The starting design was a nanobody modelled against an SCP2 domain-containing protein from a Candidatus Helarchaeota archaeon. All structures and effects on binding described here were a prediction model's presumably reasonable estimates, and none was measured.

Target sequence: MKTEIEIIGEMLFATYYSKEKEERDKLTEDWNRTFLITIKEQGTLIVSIIDGEISIKVIEEGEEKPEVDFEMEADVETLTKFTVYSSYGIKDWFKRFGNILRRKVKFKPFRKIRDVIRMARIMGV

Starting binder: QVQLQESGGGLVQPGGSLRLSCAASGLTFTFGVYSWYRQAPGKERELVATTGTLSGFTQYADSVKGRFTISRDNAKNTVSLQMNSLKPEDTAVYYCNLRVPEYPPSSQYWGQGTQVTVSS

This is the structural model for those sequences.
């Protein structure tokens, strides 16, 4: 049986590549980032988006974490909500999810909140 | 080396059904995403359906929702597309695609395609 973190990594990967290339290229225009997603009780994913292509790897417990552009931590339920609401514009997204982001998501450095929101829009449905 | 081979295409009447299969060999990765694409004459290739190798994730193009079902058999390393209620606009070459999350960039693999023709 595969680990839950591998299944979550696959779901993010599949969601992105279920979009047409034109949409993927528009979503990721001028946005190259490598970042960590820590999923409570499940593990940590390293994600790279470079020139509209995404890669995802599970970081094993005890493995040295690389230097990244930003990190976030949330539970599975919170991540699922972000993927459902990724179609909102930035202002509407903040109105609907600002409280959830503040309460349920840890991210660092805090100045990277726009990157976290952009990531949510890129990797959502 | 990863290879994909499609089968199951053919000629069918409107309203009929076909089942496409894609056999994968040479797999050496932990997870990935299968997709079916199609390309009609004079048109760009379009995404039809997507499923993960591990998860129950599925997604369909709006034009095929409710008529097509993607499924997989991990023991045989195959992915299938059940196509019901076929319409003339479903006529196309159907391609199997596998994408894997190698770091970076991701890798993808294509089959050779199988013709589906829906005609009276």
């Amino acid at each position: 049986m595969k680990t839950e973190i591998e299944i979550i990594g696959e779901m993010l990967f599949a969601t992105y590549y279920s979009k047409e290339k034109e949409e993927r290229d528009k979503l990721t225009e001028d946005w190259n980032r490598t970042f960590l997603i820590t999923i409570k009780e499940q593990g940590t994913l390293i994600v790279s988006i470079i020139d509209g292509e995404i890669s995802i790897k599970v970081i094993e417990e005890g493995e040295e974490k690389p230097e990244v552009d930003f990190e976030m931590e949330a539970d599975v339920e919170t991540l699922t909500k972000f993927t459902v609401y990724s179609s909102y514009g930035i202002k509407d997204w903040f109105k609907r999810f600002g409280n959830i982001l503040r309460r349920k998501v840890k991210f660092k450095p805090f100045r990277k909140i726009r990157d976290v929101i952009r990531m949510a829009r890129i990797m959502g449905v | 080396q990863v290879q994909l081979q499609e089968s199951g295409g053919g000629l069918v009447q409107p309203g009929g059904s076909l089942r496409l299969s894609c056999a994968a060999s040479g797999l050496t990765f932990t997870f990935g995403v299968y997709s079916w694409y199609r390309q009609a004459p004079g048109k760009e290739r379009e995404l039809v359906a997507t499923t993960g190798t591990l998860s129950g994730f599925t997604q369909y193009a709006d034009s095929v929702k409710g008529r097509f079902t993607i499924s997989r058999d991990n023991a045989k390393n195959t992915v299938s597309l059940q196509m019901n209620s076929l319409k003339p606009e479903d006529t196309a070459v159907y391609y199997c695609n596998l994408r894997v999350p190698e770091y970076p960039p991701s890798s993808q693999y294509w089959g050779q395609g199988t013709q589906v023709t829906v005609s009276s």

Residues were numbered sequentially along each chain, without an antibody scheme. The binder's CDR1 and CDR2 lay along the target helix bearing Glu10, Phe13 and Ala14. CDR3 reached target Phe13, Tyr17 and the strand residue Glu53, while framework Leu47 met target Ser18 and Glu20. Each trial mutated the best binder so far, termed the parent sequence, and was compared with it.

Trial 1 introduced Phe57Tyr/Glu102Lys/Pro104Leu. In CDR2, Phe57 had rested on target Ala14, Thr15 and Ser18; in CDR3, Glu102 had grazed target Ser55 and Pro104 had no lasting contact. By the model's reckoning, the variant was a much weaker binder. It could not be placed reliably, so contacts offered no explanation.

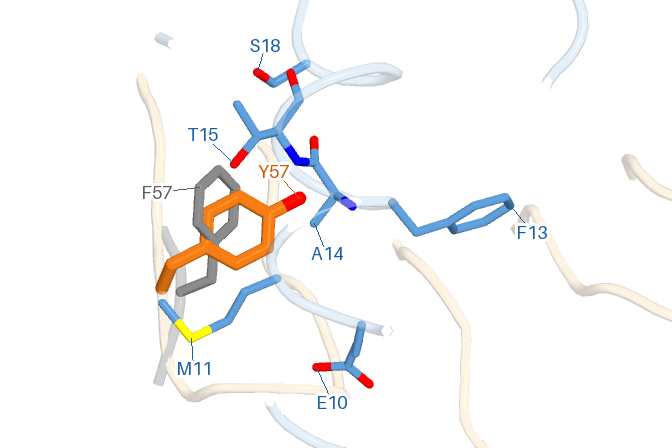
Phe57Tyr overlaid on the parent pose near target Ala14, Thr15 and Ser18, with the old side chain gray, the new one orange and target residues blue. Only one of the repeated predictions is pictured each time, with dashes for its possible hydrogen bonds; only those that persist from model to model count as bonds in the text.

Trial 2 tested Gly32Leu/Thr50Ser/Tyr103Phe, one mutation per CDR. Binder Gly32 had brushed target Glu10, Thr50 had leaned on target Ser18, and Tyr103 had lacked a consistent partner. The predicted effect on binding was strongly unfavorable. No dependable pose emerged, and the mutations' contributions could not be separated.

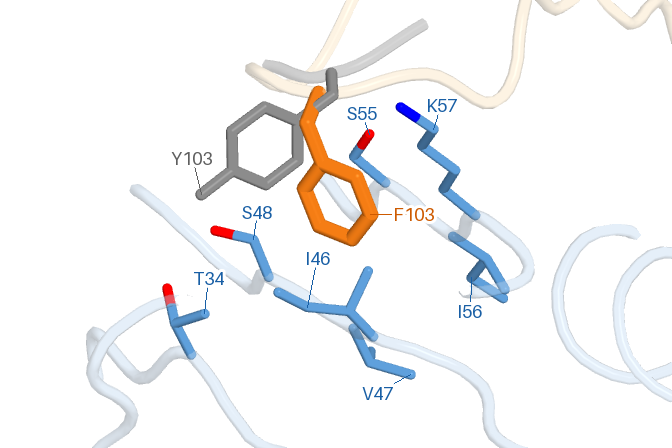
Tyr103Phe beside target Ile46, Val47, Ser48 and Lys57.

Trial 3 combined Phe31Met/Gly52Arg/Ser106Asn. Phe31 in CDR1 had covered target Gly9, Glu10 and Phe13, and Gly52 in CDR2 had skimmed Glu10. Ser106 in CDR3 had touched target Phe13 and hydrogen-bonded to Tyr17 and Glu53. Computed binding worsened sharply. The complex was too uncertain to reveal a cause.

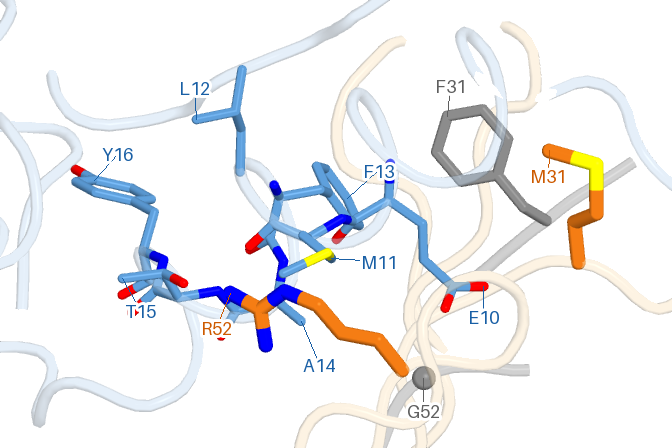
Phe31Met/Gly52Arg overlaid on the parent pose near target Glu10, Phe13 and Ala14.

Trial 4 made Phe31Leu alone, replacing the ring that lay over target Gly9, Glu10 and Phe13. The model judged the variant a weaker binder and gave it no reliable placement. Glycine leaves a flat patch on a helix, which an aromatic ring may have covered better than a branched side chain.

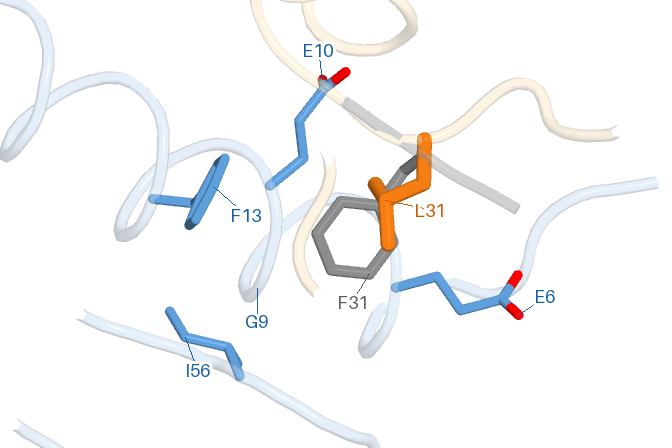
Phe31Leu beside target Gly9, Glu10 and Phe13.

Trial 5 introduced Arg99Met in CDR3. The arginine had lain against target Phe13 and Tyr17 and formed a salt bridge with Glu53, though close to the like charge of Arg24. The modelled effect on binding was unfavorable. The new pose was uncertain, but arginine's reach and charge plausibly outweighed that repulsion.

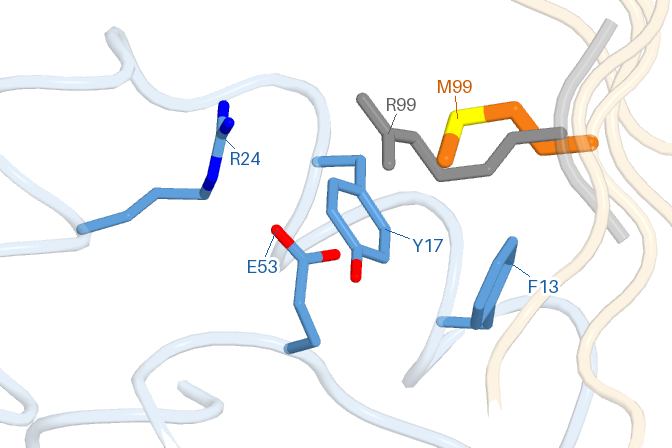
Arg99Met among target Phe13, Tyr17, Arg24 and Glu53.

Trial 6 tested Gly32Ile/Leu54Asn/Tyr103Thr. Leu54 in CDR2 had contacted target Lys2, Glu6 and Glu10, with a backbone hydrogen bond to the last. Binder Gly32 had just reached Glu10, and binder Tyr103 had no stable contact. Predicted binding worsened greatly. No trustworthy pose was found; crowding where the glycine had been was one possible cause.

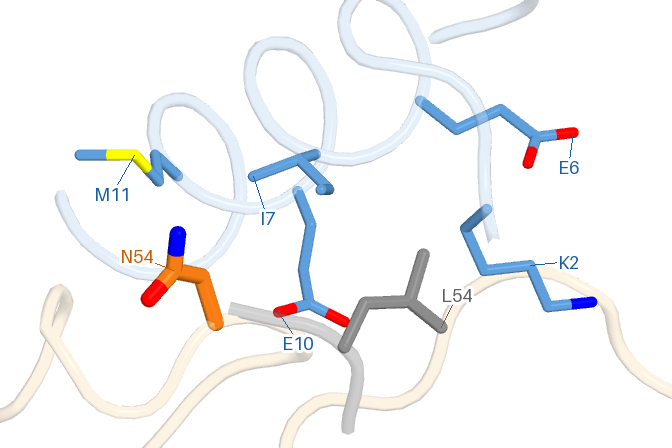
Leu54Asn overlaid on the parent pose near target Lys2, Glu6 and Glu10.

Trial 7 applied Ser55Tyr/Tyr103Phe/Pro105Val to the still unchanged starting design. Ser55 in CDR2 had hydrogen-bonded to target Glu10 and touched Met11; in CDR3, Tyr103 had no regular partner and Pro105 had rested on target Glu53. By the model's reckoning, the variant was a stronger binder, and it became the parent sequence.

Binder Tyr55 spread over target Thr3, Glu6, Ile7 and Glu10, hydrogen-bonding to Glu6 and keeping the backbone bond to Glu10. Phe103 settled on target strand residues Ile46, Val47, Ser48, Ser55 and Lys57, while Val105 made only glancing contact. In CDR2, Gly56 gained a backbone bond to target Glu10 and Phe57 reached target Ile7, as Thr53 and Leu54 gave up some contacts. Broader coverage of helix and strands probably helped, although no single mutation could be credited.

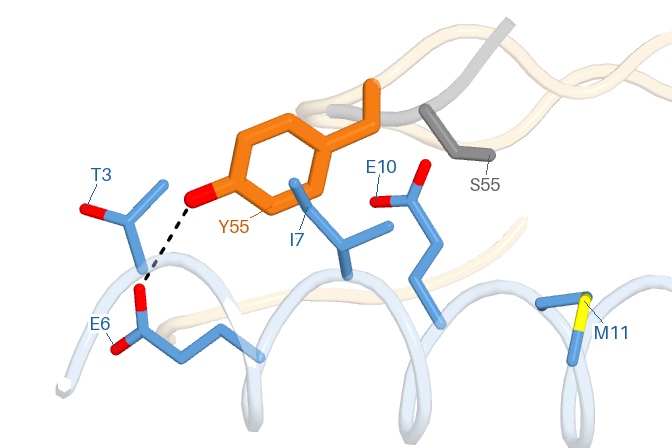
Ser55Tyr beside target Thr3, Glu6, Ile7 and Glu10.

Trial 8 combined Phe57Trp/Pro104Gly/Ser106Thr. In the new parent sequence, Phe57 had lain on target Ile7, Glu10 and Met11, and Pro104 had made a backbone bond to target Ser48. Ser106 had touched target Phe13 and Ser55 and bonded to the Ile54 backbone. The computed effect on binding was strongly unfavorable. Thr106 kept that bond, but Gly104 lost its own, and Trp57 sat farther along the target helix, on Ala14, Thr15 and Ser18. A bulkier ring and a looser CDR3 may both have disturbed the fit.

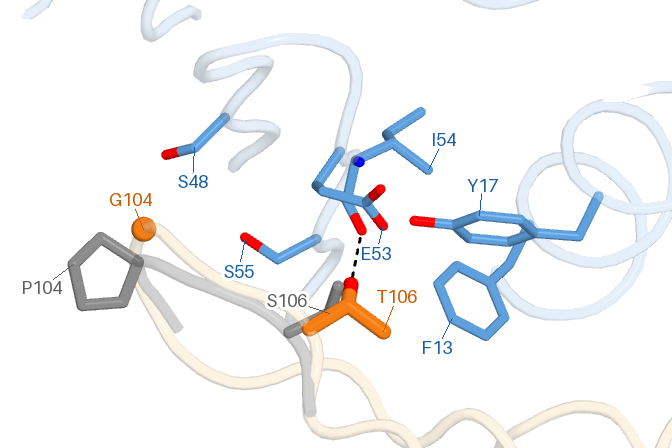
Pro104Gly/Ser106Thr near target Phe13, Tyr17, Ser48 and Ile54.

Trial 9 made Gly52Asn alone, at a CDR2 position that had only grazed target Glu10. Modelled binding worsened markedly. Asn52 pressed on target Ala14 and binder Leu54 gained contacts, but framework Leu47 lost target Ser18 and Glu20, and binder Phe31 lost target Ile56. The added side chain probably acted as a wedge where glycine had allowed a close approach.

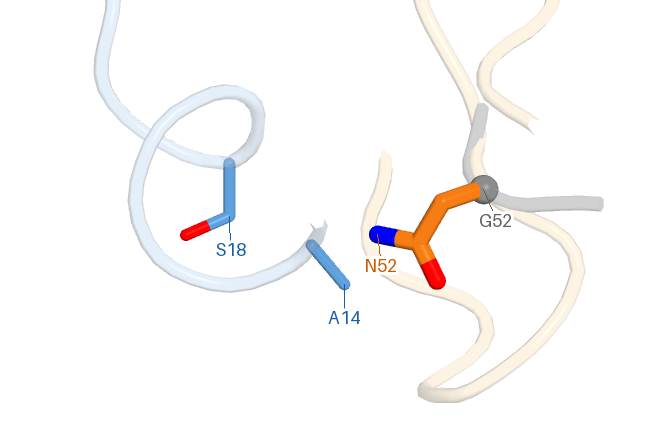
Gly52Asn near target Ala14 and Ser18, with the parent binder overlaid on the new pose.

Trial 10 placed Pro101Met/Pro104Gln/Ser106Leu in CDR3. Pro101 had contacted target Phe13 and Ile56, with a backbone bond to target Ser55; Pro104 and Ser106 had bonded to target Ser48 and Ile54, respectively. The model rated the variant a far weaker binder and could not position it with confidence. Removing both prolines may have cost the loop its shape.

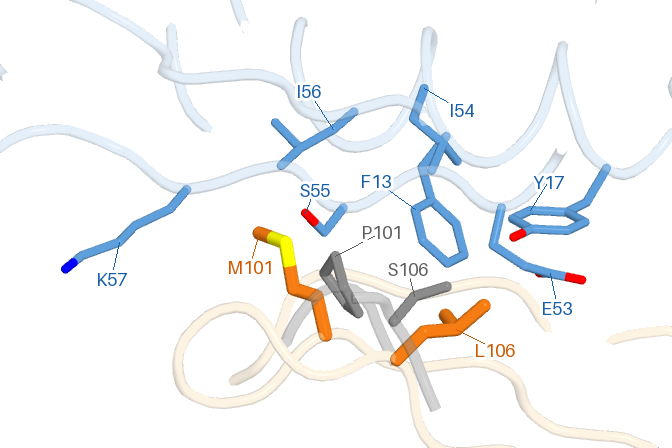
Pro101Met/Ser106Leu near target Phe13, Ile54, Ser55 and Ile56.

Trial 11 tested Leu54Arg alone. The leucine's remaining contact had been a backbone hydrogen bond to target Glu10. The predicted effect on binding was strongly unfavorable. No reliable pose resulted, and the loss went unexplained, since the nearby target glutamates might have been expected to suit arginine.

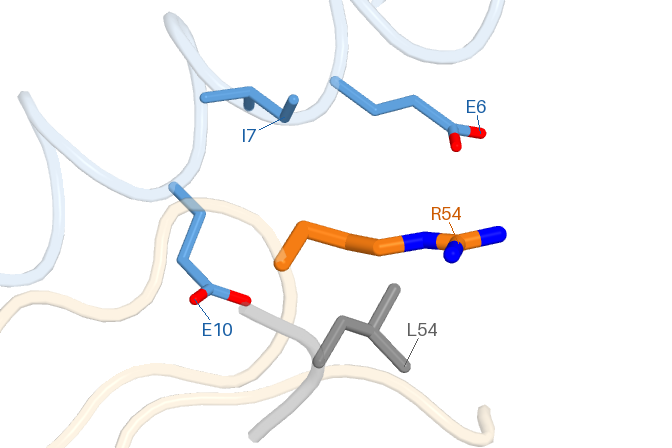
Leu54Arg overlaid on the parent pose near target Glu6, Ile7 and Glu10.

Trial 12 introduced Phe57Met/Arg99Phe/Ser106Val. Phe57 had covered target Ile7, Glu10 and Met11, Arg99 had lain against target Phe13 and Tyr17, and Ser106 had bonded to target Ile54. Computed binding worsened substantially. Phe99 and Val106 both met target Phe13 and Tyr17, but the pose shifted, Met57 touched only target Thr15, and binder Phe31 and Leu47 lost contacts. Extra hydrophobic surface apparently could not compensate for the displacement.

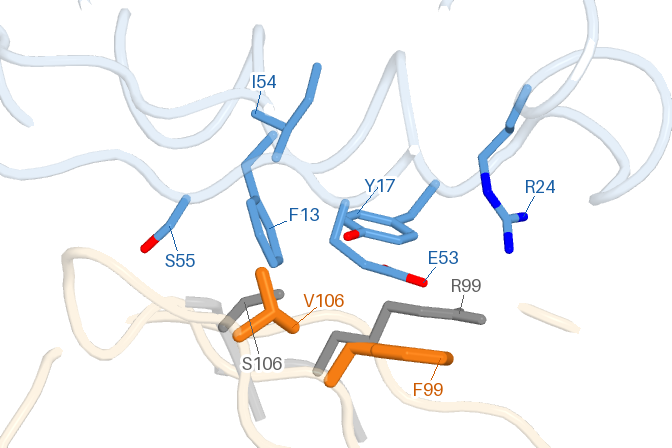
Arg99Phe/Ser106Val near target Phe13, Tyr17, Arg24 and Ile54.

Trial 13 combined Ser35Met/Leu54Arg/Gln59Thr. Ser35 in CDR1 had brushed target Tyr17, while Leu54 and Gln59 in CDR2 had hydrogen-bonded to target Glu10 and Ser18, respectively. By the model's reckoning, the variant bound about as well as the parent sequence, which was retained. Met35 rested on target Tyr17 and Arg54 formed a salt bridge with target Glu6. However, Thr59 touched target Ser18 without a hydrogen bond, and Leu47 lost its bond to target Glu20. Gains and losses may have cancelled.

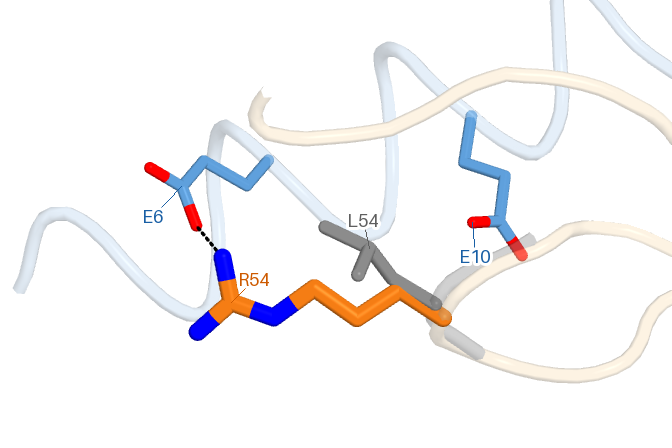
Leu54Arg beside target Glu6 and Glu10.

Trial 14 tested Gly32His/Val33Phe/Thr50Asn. In CDR1, Gly32 had skimmed target Glu10 and Phe13, and Val33 had sat on Phe13 and Ala14; in CDR2, Thr50 had met target Ser18. The modelled effect on binding was strongly unfavorable. The pose was unresolved, but larger side chains so near the helix may simply have lacked room.

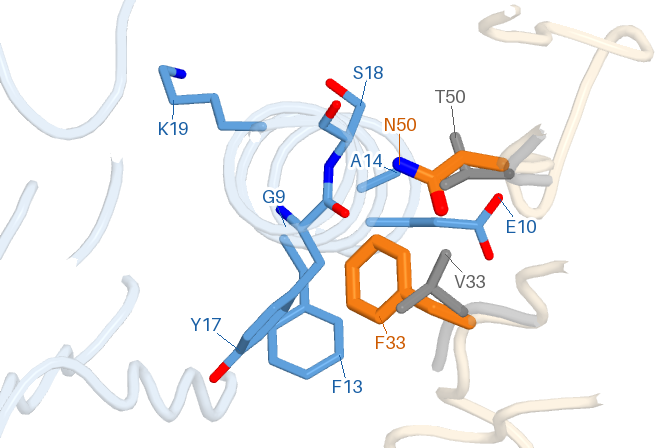
Val33Phe/Thr50Asn overlaid on the parent pose near target Phe13, Ala14 and Ser18.

Trial 15 made Ser106Pro alone. The serine had touched target Phe13 and Ser55 and hydrogen-bonded to the Ile54 backbone. Predicted binding improved, and the mutation was carried forward. Pro106 gave up that bond and nestled against target Phe13, Glu53 and Ile54. Binder Pro104 reached target Ile50, and binder Thr50 replaced Gln59 in bonding to target Ser18. The compact ring likely filled the space between helix and strand while stiffening CDR3.

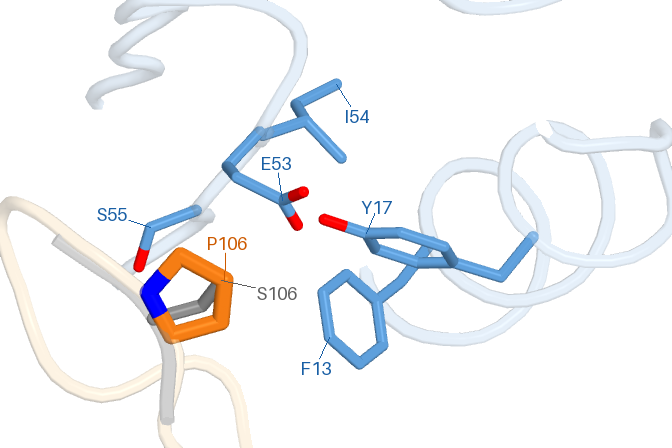
Ser106Pro among target Phe13, Tyr17, Glu53 and Ile54.

Trial 16 introduced Phe31Pro/Ser35Val/Tyr55His. Phe31 had covered target Gly9, Glu10, Phe13 and Ile56, Ser35 had no persistent contact, and Tyr55 had engaged target Glu6, Ile7 and Glu10. The model judged the variant a weaker binder. Pro31 made no lasting contact, Val35 scarcely reached target Tyr17, and His55 kept target Ile7 and the Glu10 backbone bond but lost Glu6. Reduced aromatic coverage of the helix was a likely cause.

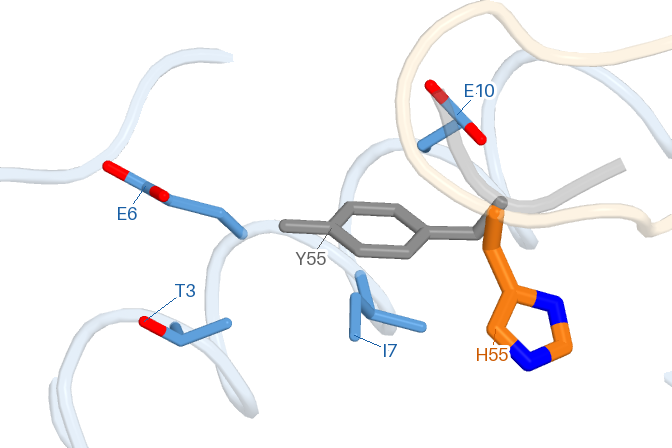
Tyr55His beside target Thr3, Glu6, Ile7 and Glu10.

Trial 17 combined Leu54Arg/Glu102Asp/Phe103Met. Leu54 and Glu102 had made backbone bonds to target Glu10 and Ser55, respectively, and Phe103 had lain on target Ile46, Val47, Ser48 and Lys57. The computed effect on binding was favorable, and the variant became the parent sequence.

Those bonds persisted, Arg54 paired with target Glu6, and Met103 added target Ser55 to the ring's former contacts. Val105 settled on target Ile50 and Glu53, although Thr50 lost its bond to target Ser18. The salt bridge and a flexible fit to the strands may have helped. Given its different outcomes in trials 11 and 13, however, Arg54 appeared to depend on the surrounding sequence.

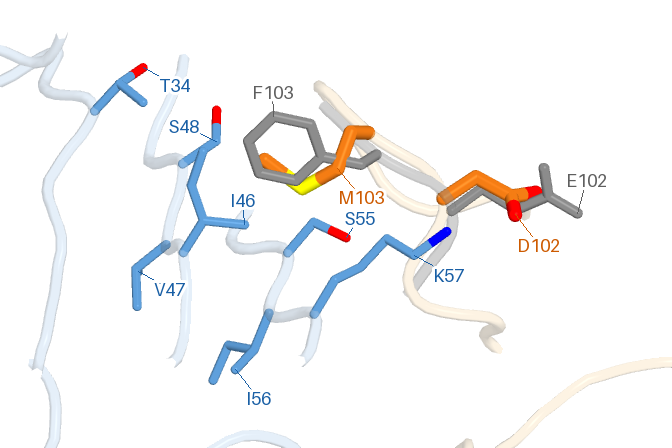
Glu102Asp/Phe103Met near target Ile46, Val47, Ser48, Ser55 and Lys57.

Trial 18 placed Gly52Asp/Thr53Asn/Gly56Ala in CDR2. Gly52 had lightly touched target Glu10 and Ala14, while binder Thr53 and Gly56 had made backbone bonds to Glu10. Modelled binding worsened severely, and the parent sequence was kept. No dependable pose emerged; replacing the glycines may have distorted the loop, besides bringing a negative charge near target Glu10.

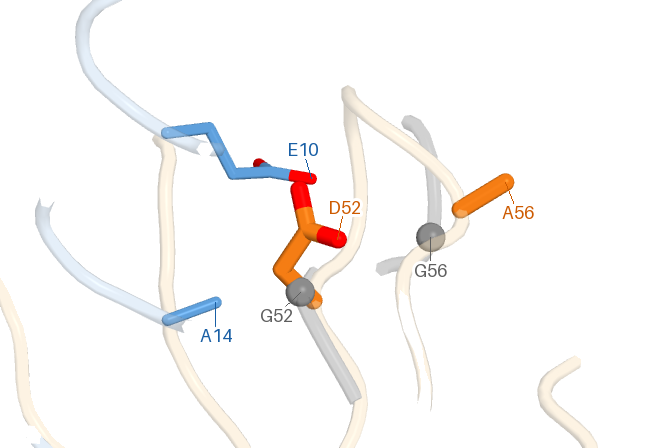
Gly52Asp/Gly56Ala overlaid on the parent pose near target Glu10 and Ala14.

The best design came from trial 17 and carried Leu54Arg/Ser55Tyr/Glu102Asp/Tyr103Met/Pro105Val/Ser106Pro. It was predicted to bind far better than the starting design, with a confidently modelled interface.

Final binder: QVQLQESGGGLVQPGGSLRLSCAASGLTFTFGVYSWYRQAPGKERELVATTGTRYGFTQYADSVKGRFTISRDNAKNTVSLQMNSLKPEDTAVYYCNLRVPDMPVPSQYWGQGTQVTVSS

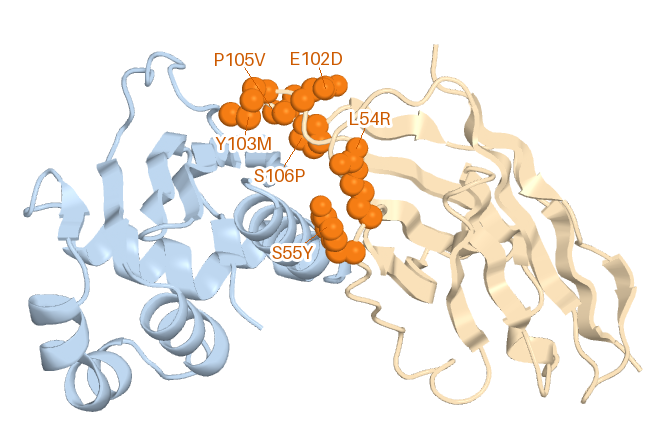
The whole final complex, with the target pale blue, the binder pale orange and side chains differing from the start as orange spheres.

Overall, the predictions favored a binder spanning the target's helix and adjacent strands. On the helix, they favored aromatic Phe31 over target Gly9 and Phe13, Arg99 against target Phe13 and Tyr17, and the backbone of binder residues 53 to 56 holding target Glu10. Binder Tyr55 and Phe57 added aromatic cover around target Ile7, while framework Leu47 held target Ser18 and Glu20. On the strands, the preferred designs carried hydrophobic Phe or Met at binder position 103 within a proline-rich CDR3, where Pro106 was the only mutation predicted to help on its own. Arg54 opposite target Glu6 featured in an improvement only alongside other mutations.

The predictions disfavored replacing binder Phe31 or Arg99, or adding a side chain at Gly52. Less certainly, because the evidence came from combined mutations, they also argued against enlarging binder Gly32, Val33 or Gly56, exchanging Phe57, or removing Pro101 or Pro104.